User: The target is a TITAN-like protein from Lamiales, possibly just one domain of it: MADQFQKKRPNPNNNKNAKKKNSEQHEFEFCQVCKLNHNKGRRHIYFPSHKNSLSSLLMRFQSKLSDVKFFVKTPIILRPEHADRSCLWCIFCDCDILELDSTFACGNAIRHLASEEHWKRVKGFMWKHGGEKDRVDSFRISEADFAKVNFELRS

The starting design is an 87-residue minibinder: SFARAFEARLRRHYPDAEVERHVFTVDGQRVYVFEVVTEDRIDYFVAWKDPETGRWVARRLSFYDDVPSGELPFPIDGLQGLDDDEE

A model of the two together, with the target as the first chain:
Amino acid sequence: MADQFQKKRPNPNNNKNAKKKNSEQHEFEFCQVCKLNHNKGRRHIYFPSHKNSLSSLLMRFQSKLSDVKFFVKTPIILRPEHADRSCLWCIFCDCDILELDSTFACGNAIRHLASEEHWKRVKGFMWKHGGEKDRVDSFRISEADFAKVNFELRS
Amino acid sequence: SFARAFEARLRRHYPDAEVERHVFTVDGQRVYVFEVVTEDRIDYFVAWKDPETGRWVARRLSFYDDVPSGELPFPIDGLQGLDDDEE
């Protein structure tokens, strides 16, 4: 009795109207927070499963951010031969941050997390997924902390 | 000392890794950072003696989504009696 979205061709007893209304109102879309496809449009962000997934994802990113911020205070020189083994994924920007050509452990990660582009992406992500707007600064590195790293690089 | 014993545990757990120890003073607190370079990633571990409890605290720093931050690959209860004499 199944699905009937795909390859079924119309026949006289076909349920075209029901299928058409369904596909016209809410197309299936992938949610990066839930890792699931759904057809609920914006209502999806109010589901408890989405809220729980978002909370877990944000908490994991805060842990990742805390680990990266540790290197602001403890500058360790990154040997060029090891740089290709360090990579941080940013879910807000949907990008991998590589440490190639960096001088310090997490140098490029710190720079990315302090950037205006990252800040804008965090804001957009929170709006899109129903995150709290007043927590945006909890997912970035301040310019003051970034300036500390740049100062030590000049020394 | 704790730092030497912890490093030895890291070298046993990661026998093919390059392991390097760094010492910093952060806000008056001595902090050890251990860099563990394997074939495909760099892991960092941080350890210090908690001034409130007098016990050693250590945690894994990791940027990789398949590795939970903070979890150590071995217990350190057997290292708790060791001093902070790195040199």
């Amino acid at each position: 009795m199944a699905d009937q979205f795909q390859k079924k061709r119309p026949n006289p007893n076909n349920n075209k109207n029901a299928k058409k209304k369904n596909s016209e109102q809410h197309e299936f879309e992938f949610c990066q927070v839930c890792k699931l496809n759904h057809n609920k449009g914006r209502r999806h962000i109010y589901f408890p499963s989405h809220k729980n997934s978002l909370s877990s994802l944000l908490m994991r990113f805060q842990s990742k951010l805390s680990d990266v911020k540790f290197f602001v205070k403890t500058p360790i020189i990154l040997r060029p031969e090891h740089a290709d083994r360090s990579c941080l994924w940013c879910i807000f920007c949907d990008c991998d941050i590589l440490e190639l050509d960096s001088t310090f452990a997490c140098g490029n990660a710190i720079r990315h997390l302090a950037s205006e582009e990252h800040w804008k992406r965090v804001k957009g992500f929170m709006w899109k997924h129903g995150g709290e707007k007043d927590r945006v600064d909890s997912f970035r590195i301040s310019e003051a902390d970034f300036a500390k790293v740049n100062f030590e690089l000049r020394s | 000392s704790f730092a030497r014993a912890f490093e030895a545990r890291l070298r046993r757990h990661y026998p093919d890794a390059e392991v390097e120890r760094h010492v910093f003073t952060v806000d008056g607190q001595r902090v050890y950072v251990f860099e563990v370079v394997t074939e495909d990633r760099i892991d960092y571990f941080v350890a210090w003696k908690d001034p409130e409890t007098g016990r050693w605290v250590a945690r894994r720093l990791s940027f990789y989504d398949d590795v939970p931050s903070g979890e150590l690959p071995f217990p350190i209860d057997g290292l708790q009696g060791l001093d902070d004499d790195e040199e």

How does it sit?

Advisor: All the structures and binding changes here are computed, not measured. The binder lays its sheet across target F70, F71 and I76, and its I42 forms a backbone hydrogen bond with target R85. A binder loop carrying L61 and F63 covers the target helix around D67. Salt bridges reach target K64, D67, K73 and R79.

User: Take that as the template, meaning the best design so far. Binder F24 packs on target T74, P75 and I76, L61 on target D67, F70 and F71, and T25 has no steady contact. Which way does F24L+T25Q+L61P push predicted binding?

Advisor: Downward. L24 keeps only target I76, P61 keeps only target D67, and Q25 stays out of contact. The reduced hydrophobic cover may be the cost.

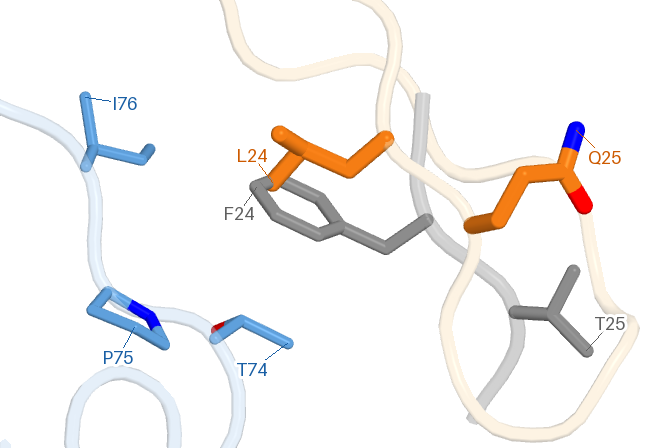
F24L and T25Q beside target T74, P75 and I76, with old side chains gray, new ones orange and target residues blue. Each close-up shows one of several predicted models, with close polar atoms joined by dashes; the text follows the consensus of the predictions, so the two can differ.

User: Consider E18Q+R41T+V67L. Binder E18 grazes target R79 and H82, R41 grazes target R85, and V67 target R60. Does it raise, lower or preserve predicted binding?

Advisor: It lowers it. Q18 and T41 still only brush the target, L67 has no steady contact, and binder Y64 loses its hydrogen bond to target R85's backbone. Such faint contacts explain little.

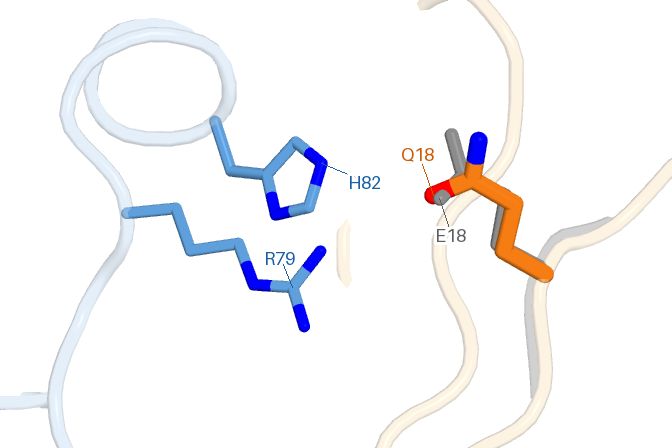
E18Q near target R79 and H82.

User: Binder E35 brushes target I76, I42 packs on target H82 and R85, and R59 forms a salt bridge with target D67. Is E35Q+I42V+R59E predicted to be tighter or looser than the template?

Advisor: Tighter, so it becomes the template. Q35 hydrogen-bonds to target I77's backbone, while V42 keeps the backbone bond and packs on target L78, R85 and S86. These gains seem to outweigh losing the salt bridges to target D67 and K73, though no single mutation can take the credit.

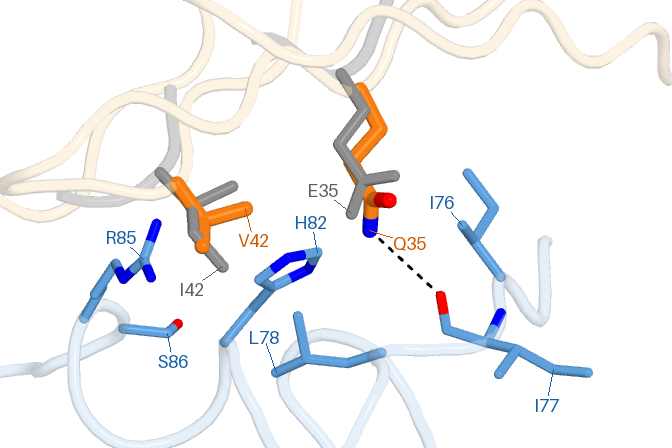
I42V and E35Q with target I77, L78, R85 and S86.

User: Binder R41 skims target R85, L61 covers target D67, F70 and F71, and S62's backbone bonds to target D67. Does the model favour or disfavour R41E+L61H+S62T?

Advisor: It strongly disfavours it. H61 loses target F71, T62 loses the backbone bond, and E41 remains peripheral. A polar ring and a branched neighbour probably fit this helix face poorly.

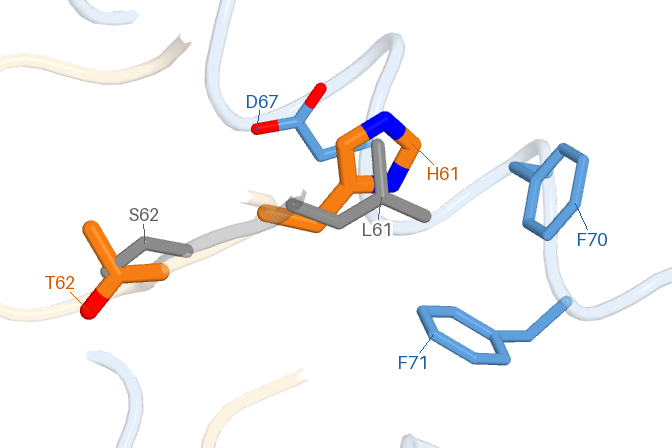
L61H and S62T against target D67, F70 and F71.

User: Binder F24 rests on target T74, P75 and I76, and Q35 bonds to target I77's backbone. Is F24L+Q35M predicted to bind less well than the template?

Advisor: No, better, and both mutations carry forward. L24 packs on target F70, T74 and I76, and M35 trades the hydrogen bond for packing on target L78. Flexible nonpolar side chains plausibly suit this greasy stretch. F24L also appeared in a losing mutant, so its own contribution is uncertain.

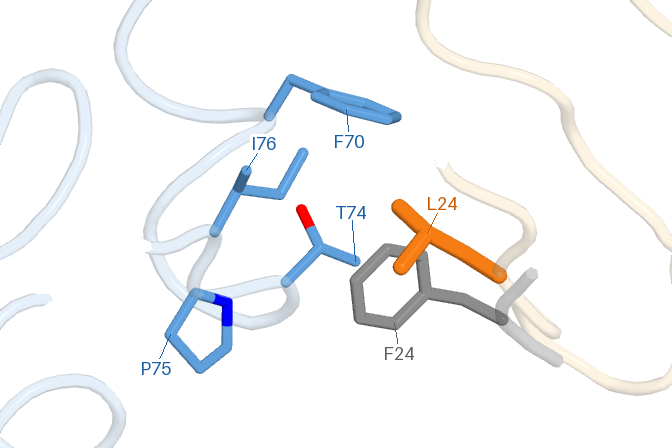
F24L among target F70, T74, P75 and I76.

User: Binder V37 packs on target H82 and R85, R41 grazes that arginine, and V42 lies on target R85 and S86. In which direction does V37I+R41I+V42R move predicted binding?

Advisor: Sharply downward. I37 keeps its partners, I41 hardly touches anything, and R42 adds hydrogen bonds to the target backbone. The contacts don't explain the drop, though confining a positive charge beside target R85 could be costly.

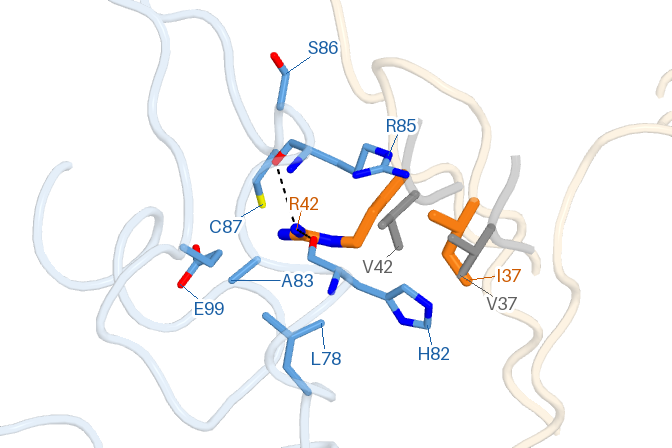
V42R and V37I near target L78, H82, R85 and S86.

User: Consider Y32V+M35Q+L61P. Binder Y32 has no steady contact, M35 sits on target L78, and L61 now on target D67 and F71. Is predicted binding raised, lowered or preserved?

Advisor: Lowered. Q35 regains the bond to target I77, P61 keeps both partners, and V32 stays clear. However, binder L24 and V31 both leave target F70, and losing that packing along with M35's may be the problem.

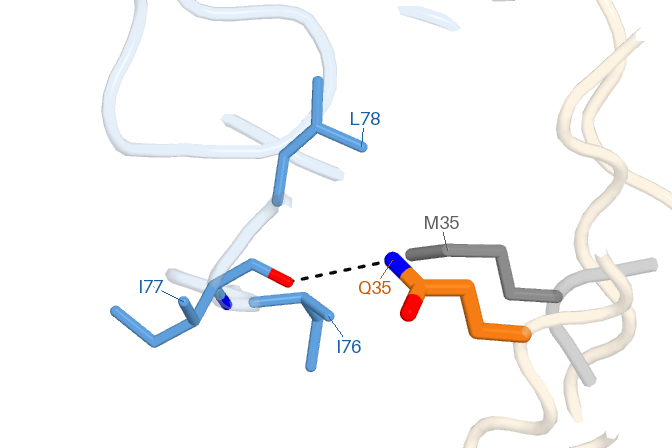
M35Q beside target I76, I77 and L78.

User: What about just M35Q+L61P, changing the residues on target L78 and on target D67 and F71? Tighter or looser than the template in the model?

Advisor: Looser, so the decline doesn't require Y32V. Q35 again bonds to target I77, P61 touches only target D67, and binder L24 and V31 again lose target F70. Either mutation could be responsible.

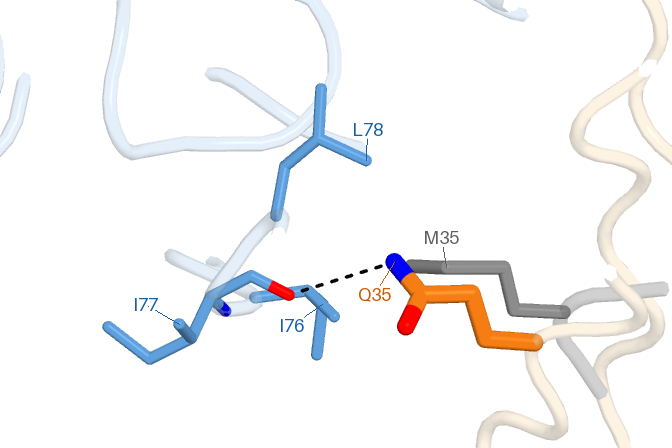
M35Q with target I76, I77 and L78.

User: Binder L24 packs on target F70, T74 and I76, M35 on target L78, and Y64 lightly touches target R60, R85 and C87. Does L24Y+M35F+Y64L favour or disfavour predicted binding?

Advisor: It disfavours it heavily. Y24 loses target F70, F35 spans target I76 and L78, and L64 packs on target C87. Binder D65 also loses its salt bridge to target K64. Two rigid rings may crowd the sheet, although the loop change could matter as much.

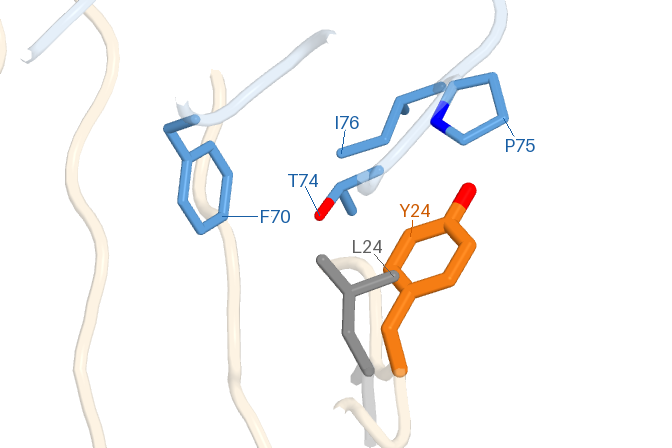
L24Y near target F70, T74, P75 and I76.

User: Binder R41 sits at the fringe of target R85, and L61 on target D67 and F71. Is R41Y+L61R expected to bind less well than the template?

Advisor: Yes, much less well. Y41 stays marginal. R61 gains a salt bridge with target D67 but leaves target F71, and binder L24 and V31 come off target F70. An ion pair is apparently poor compensation for that nonpolar packing.

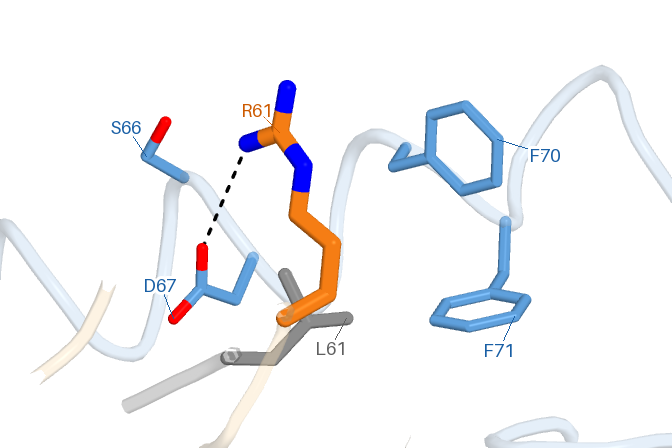
L61R beside target D67, F70 and F71.

User: Binder E18 hydrogen-bonds to target H82, Y44 packs on target F71 and A105, and D65 pairs with target K64. Where does E18K+Y44R+D65L push predicted binding?

Advisor: Far downward. The model cannot place this binder reliably, so no new contacts can be described. Removing two acids and adding two bases probably suits this arginine- and lysine-bearing site badly, especially with one charge aimed at a hydrophobic patch.

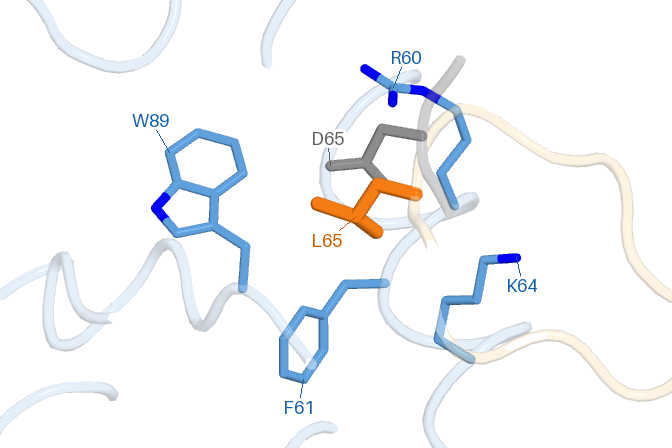
D65L with target R60, F61, K64 and W89.

User: Consider L61P+P68S. Binder L61 touches target D67 and F71, while P68 has no steady partner. Does predicted binding rise, fall or hold?

Advisor: It falls. P61 keeps only target D67, S68 finds no partner, and binder F63 loses target L88. Every mutant with P61 has declined, which suggests proline's restricted backbone suits this loop poorly, though it never appears alone.

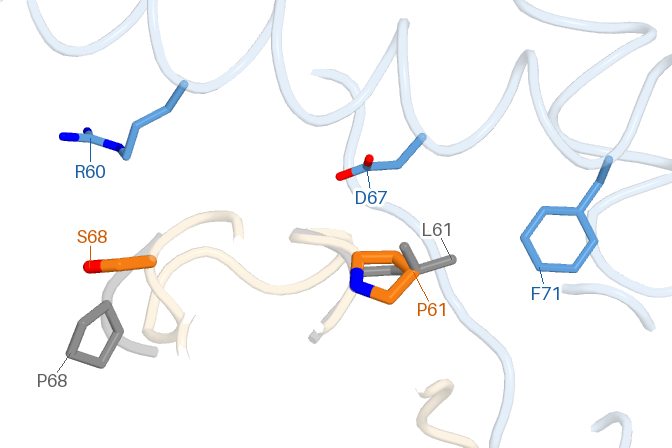
L61P and P68S with target R60, D67 and F71.

User: Binder V37 packs on target H82 and R85, D65 pairs with target K64, and P68 is free of steady contact. Is V37S+D65E+P68K modelled as tighter or looser than the template?

Advisor: Looser. E65 keeps the salt bridge and adds target W89, while K68 makes no steady contact. S37 hydrogen-bonds to target H82 but stops packing on target R85, and binder S62 loses a bond to target D67. Those losses may outweigh the gains.

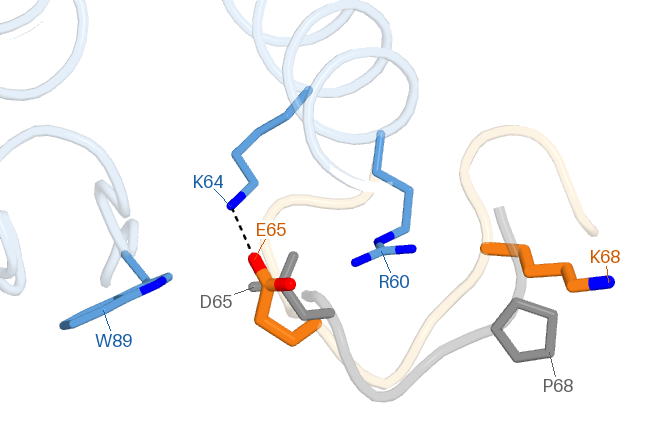
D65E and P68K near target R60, K64 and W89.

User: Binder E20 forms a salt bridge with target R79, M35 lies on target L78, and L61 on target D67 and F71. Do the predictions favour or disfavour E20Y+M35Y+L61Y?

Advisor: They disfavour it by a wide margin. Y20 packs on target R79 and H82 with no salt bridge, Y35 adds a bond to target H82, and Y61 adds target F70. But the binder shifts, and its E18, L24 and V42 each lose a contact. Three tyrosines may be too bulky for the original fit.

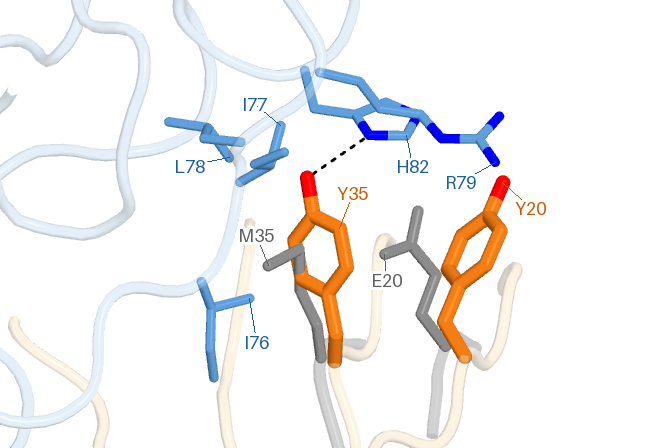
M35Y and E20Y beside target L78, R79 and H82.

User: Binder L61 covers target D67 and F71, and F63 nestles among target D67, V68, F71, L88 and C106. Does L61Y+F63W bind less well than the template in the prediction?

Advisor: Yes, less well. W63 keeps those partners and adds target K64, but Y61 swaps target F71 for F70, and binder S62 loses a bond to target D67. The larger rings may strain the loop.

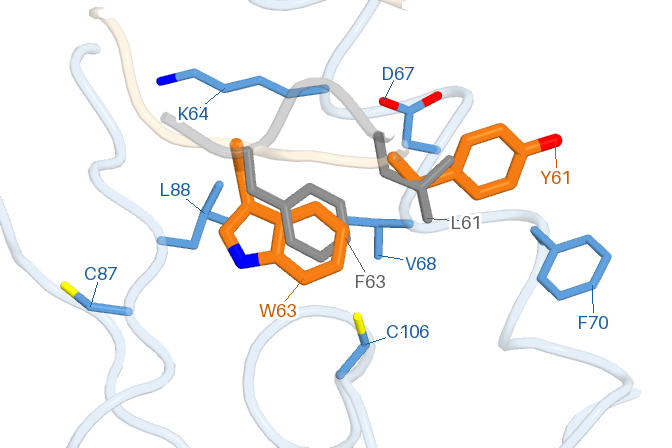
F63W and L61Y among target K64, D67, V68, F70, L88 and C106.

User: Neither binder R9, in the first helix, nor Y32, in the second strand, steadily touches the target. Which way does R9L+Y32V push predicted binding?

Advisor: Nowhere; it stays about level, and the template stands. L9 and V32 make no steady contact either, which probably explains the tolerance.

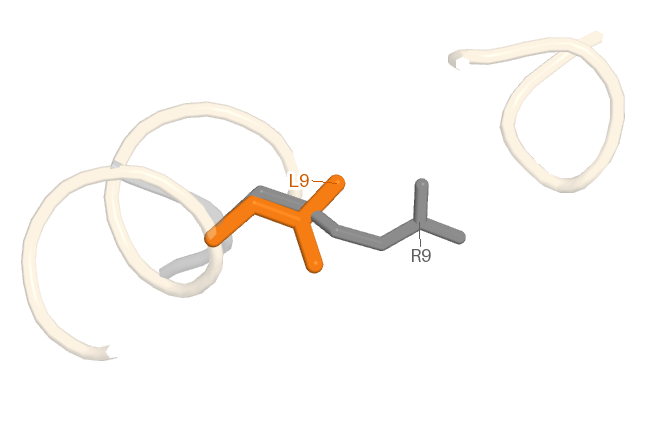
R9L, with no target residue close enough to draw.

User: Consider E18R+E39K+F63L. Binder E18 bonds to target H82, E39 skims target R85, and F63 packs on target D67, V68, F71, L88 and C106. Does it raise, lower or preserve predicted binding?

Advisor: It roughly preserves it, so the template stays. Yet R18 sits near the like charge of target R79, K39 only skims target R85, and L63 keeps just target D67. The contacts don't account for this, and they caution against calling binder F63 essential.

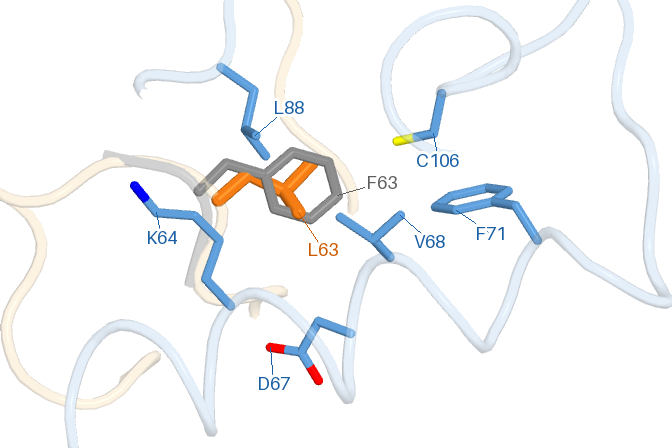
F63L with target K64, D67, V68, F71, L88 and C106.

User: Which design is best overall?

Advisor: The one carrying F24L+E35M+I42V+R59E, which has a confidently modelled interface and is predicted to bind better than the start: SFARAFEARLRRHYPDAEVERHVLTVDGQRVYVFMVVTEDRVDYFVAWKDPETGRWVAERLSFYDDVPSGELPFPIDGLQGLDDDEE

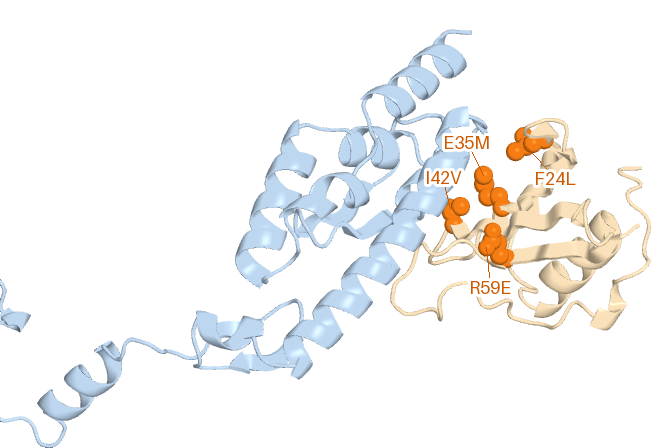
The whole final complex, with the target pale blue, the binder pale orange and side chains that differ from the start as orange spheres.

User: So what does this target want from a binder?

Advisor: The predictions favour moderately sized nonpolar side chains over target F70, F71, I76 and L78. On the binder, that means L24, V31, V33 and M35, with Y44 and L61 against target F71. Small, branched V37 and V42 suit the area around target R85, where V42 also supplies a backbone hydrogen bond. Binder F63 packs widely, though leucine is tolerated there in one combination. At the edges, the best design keeps acidic E20 and D65 opposite target R79 and K64, and S62 bonded to target D67.

The predictions argue against proline, histidine, arginine or tyrosine at binder position 61, arginine at 42 or 44, and several new aromatic rings at once. Extra hydrogen bonds or salt bridges seldom seem to repay lost hydrophobic packing. Since every mutant combines mutations, these preferences are inferences from groups of changes.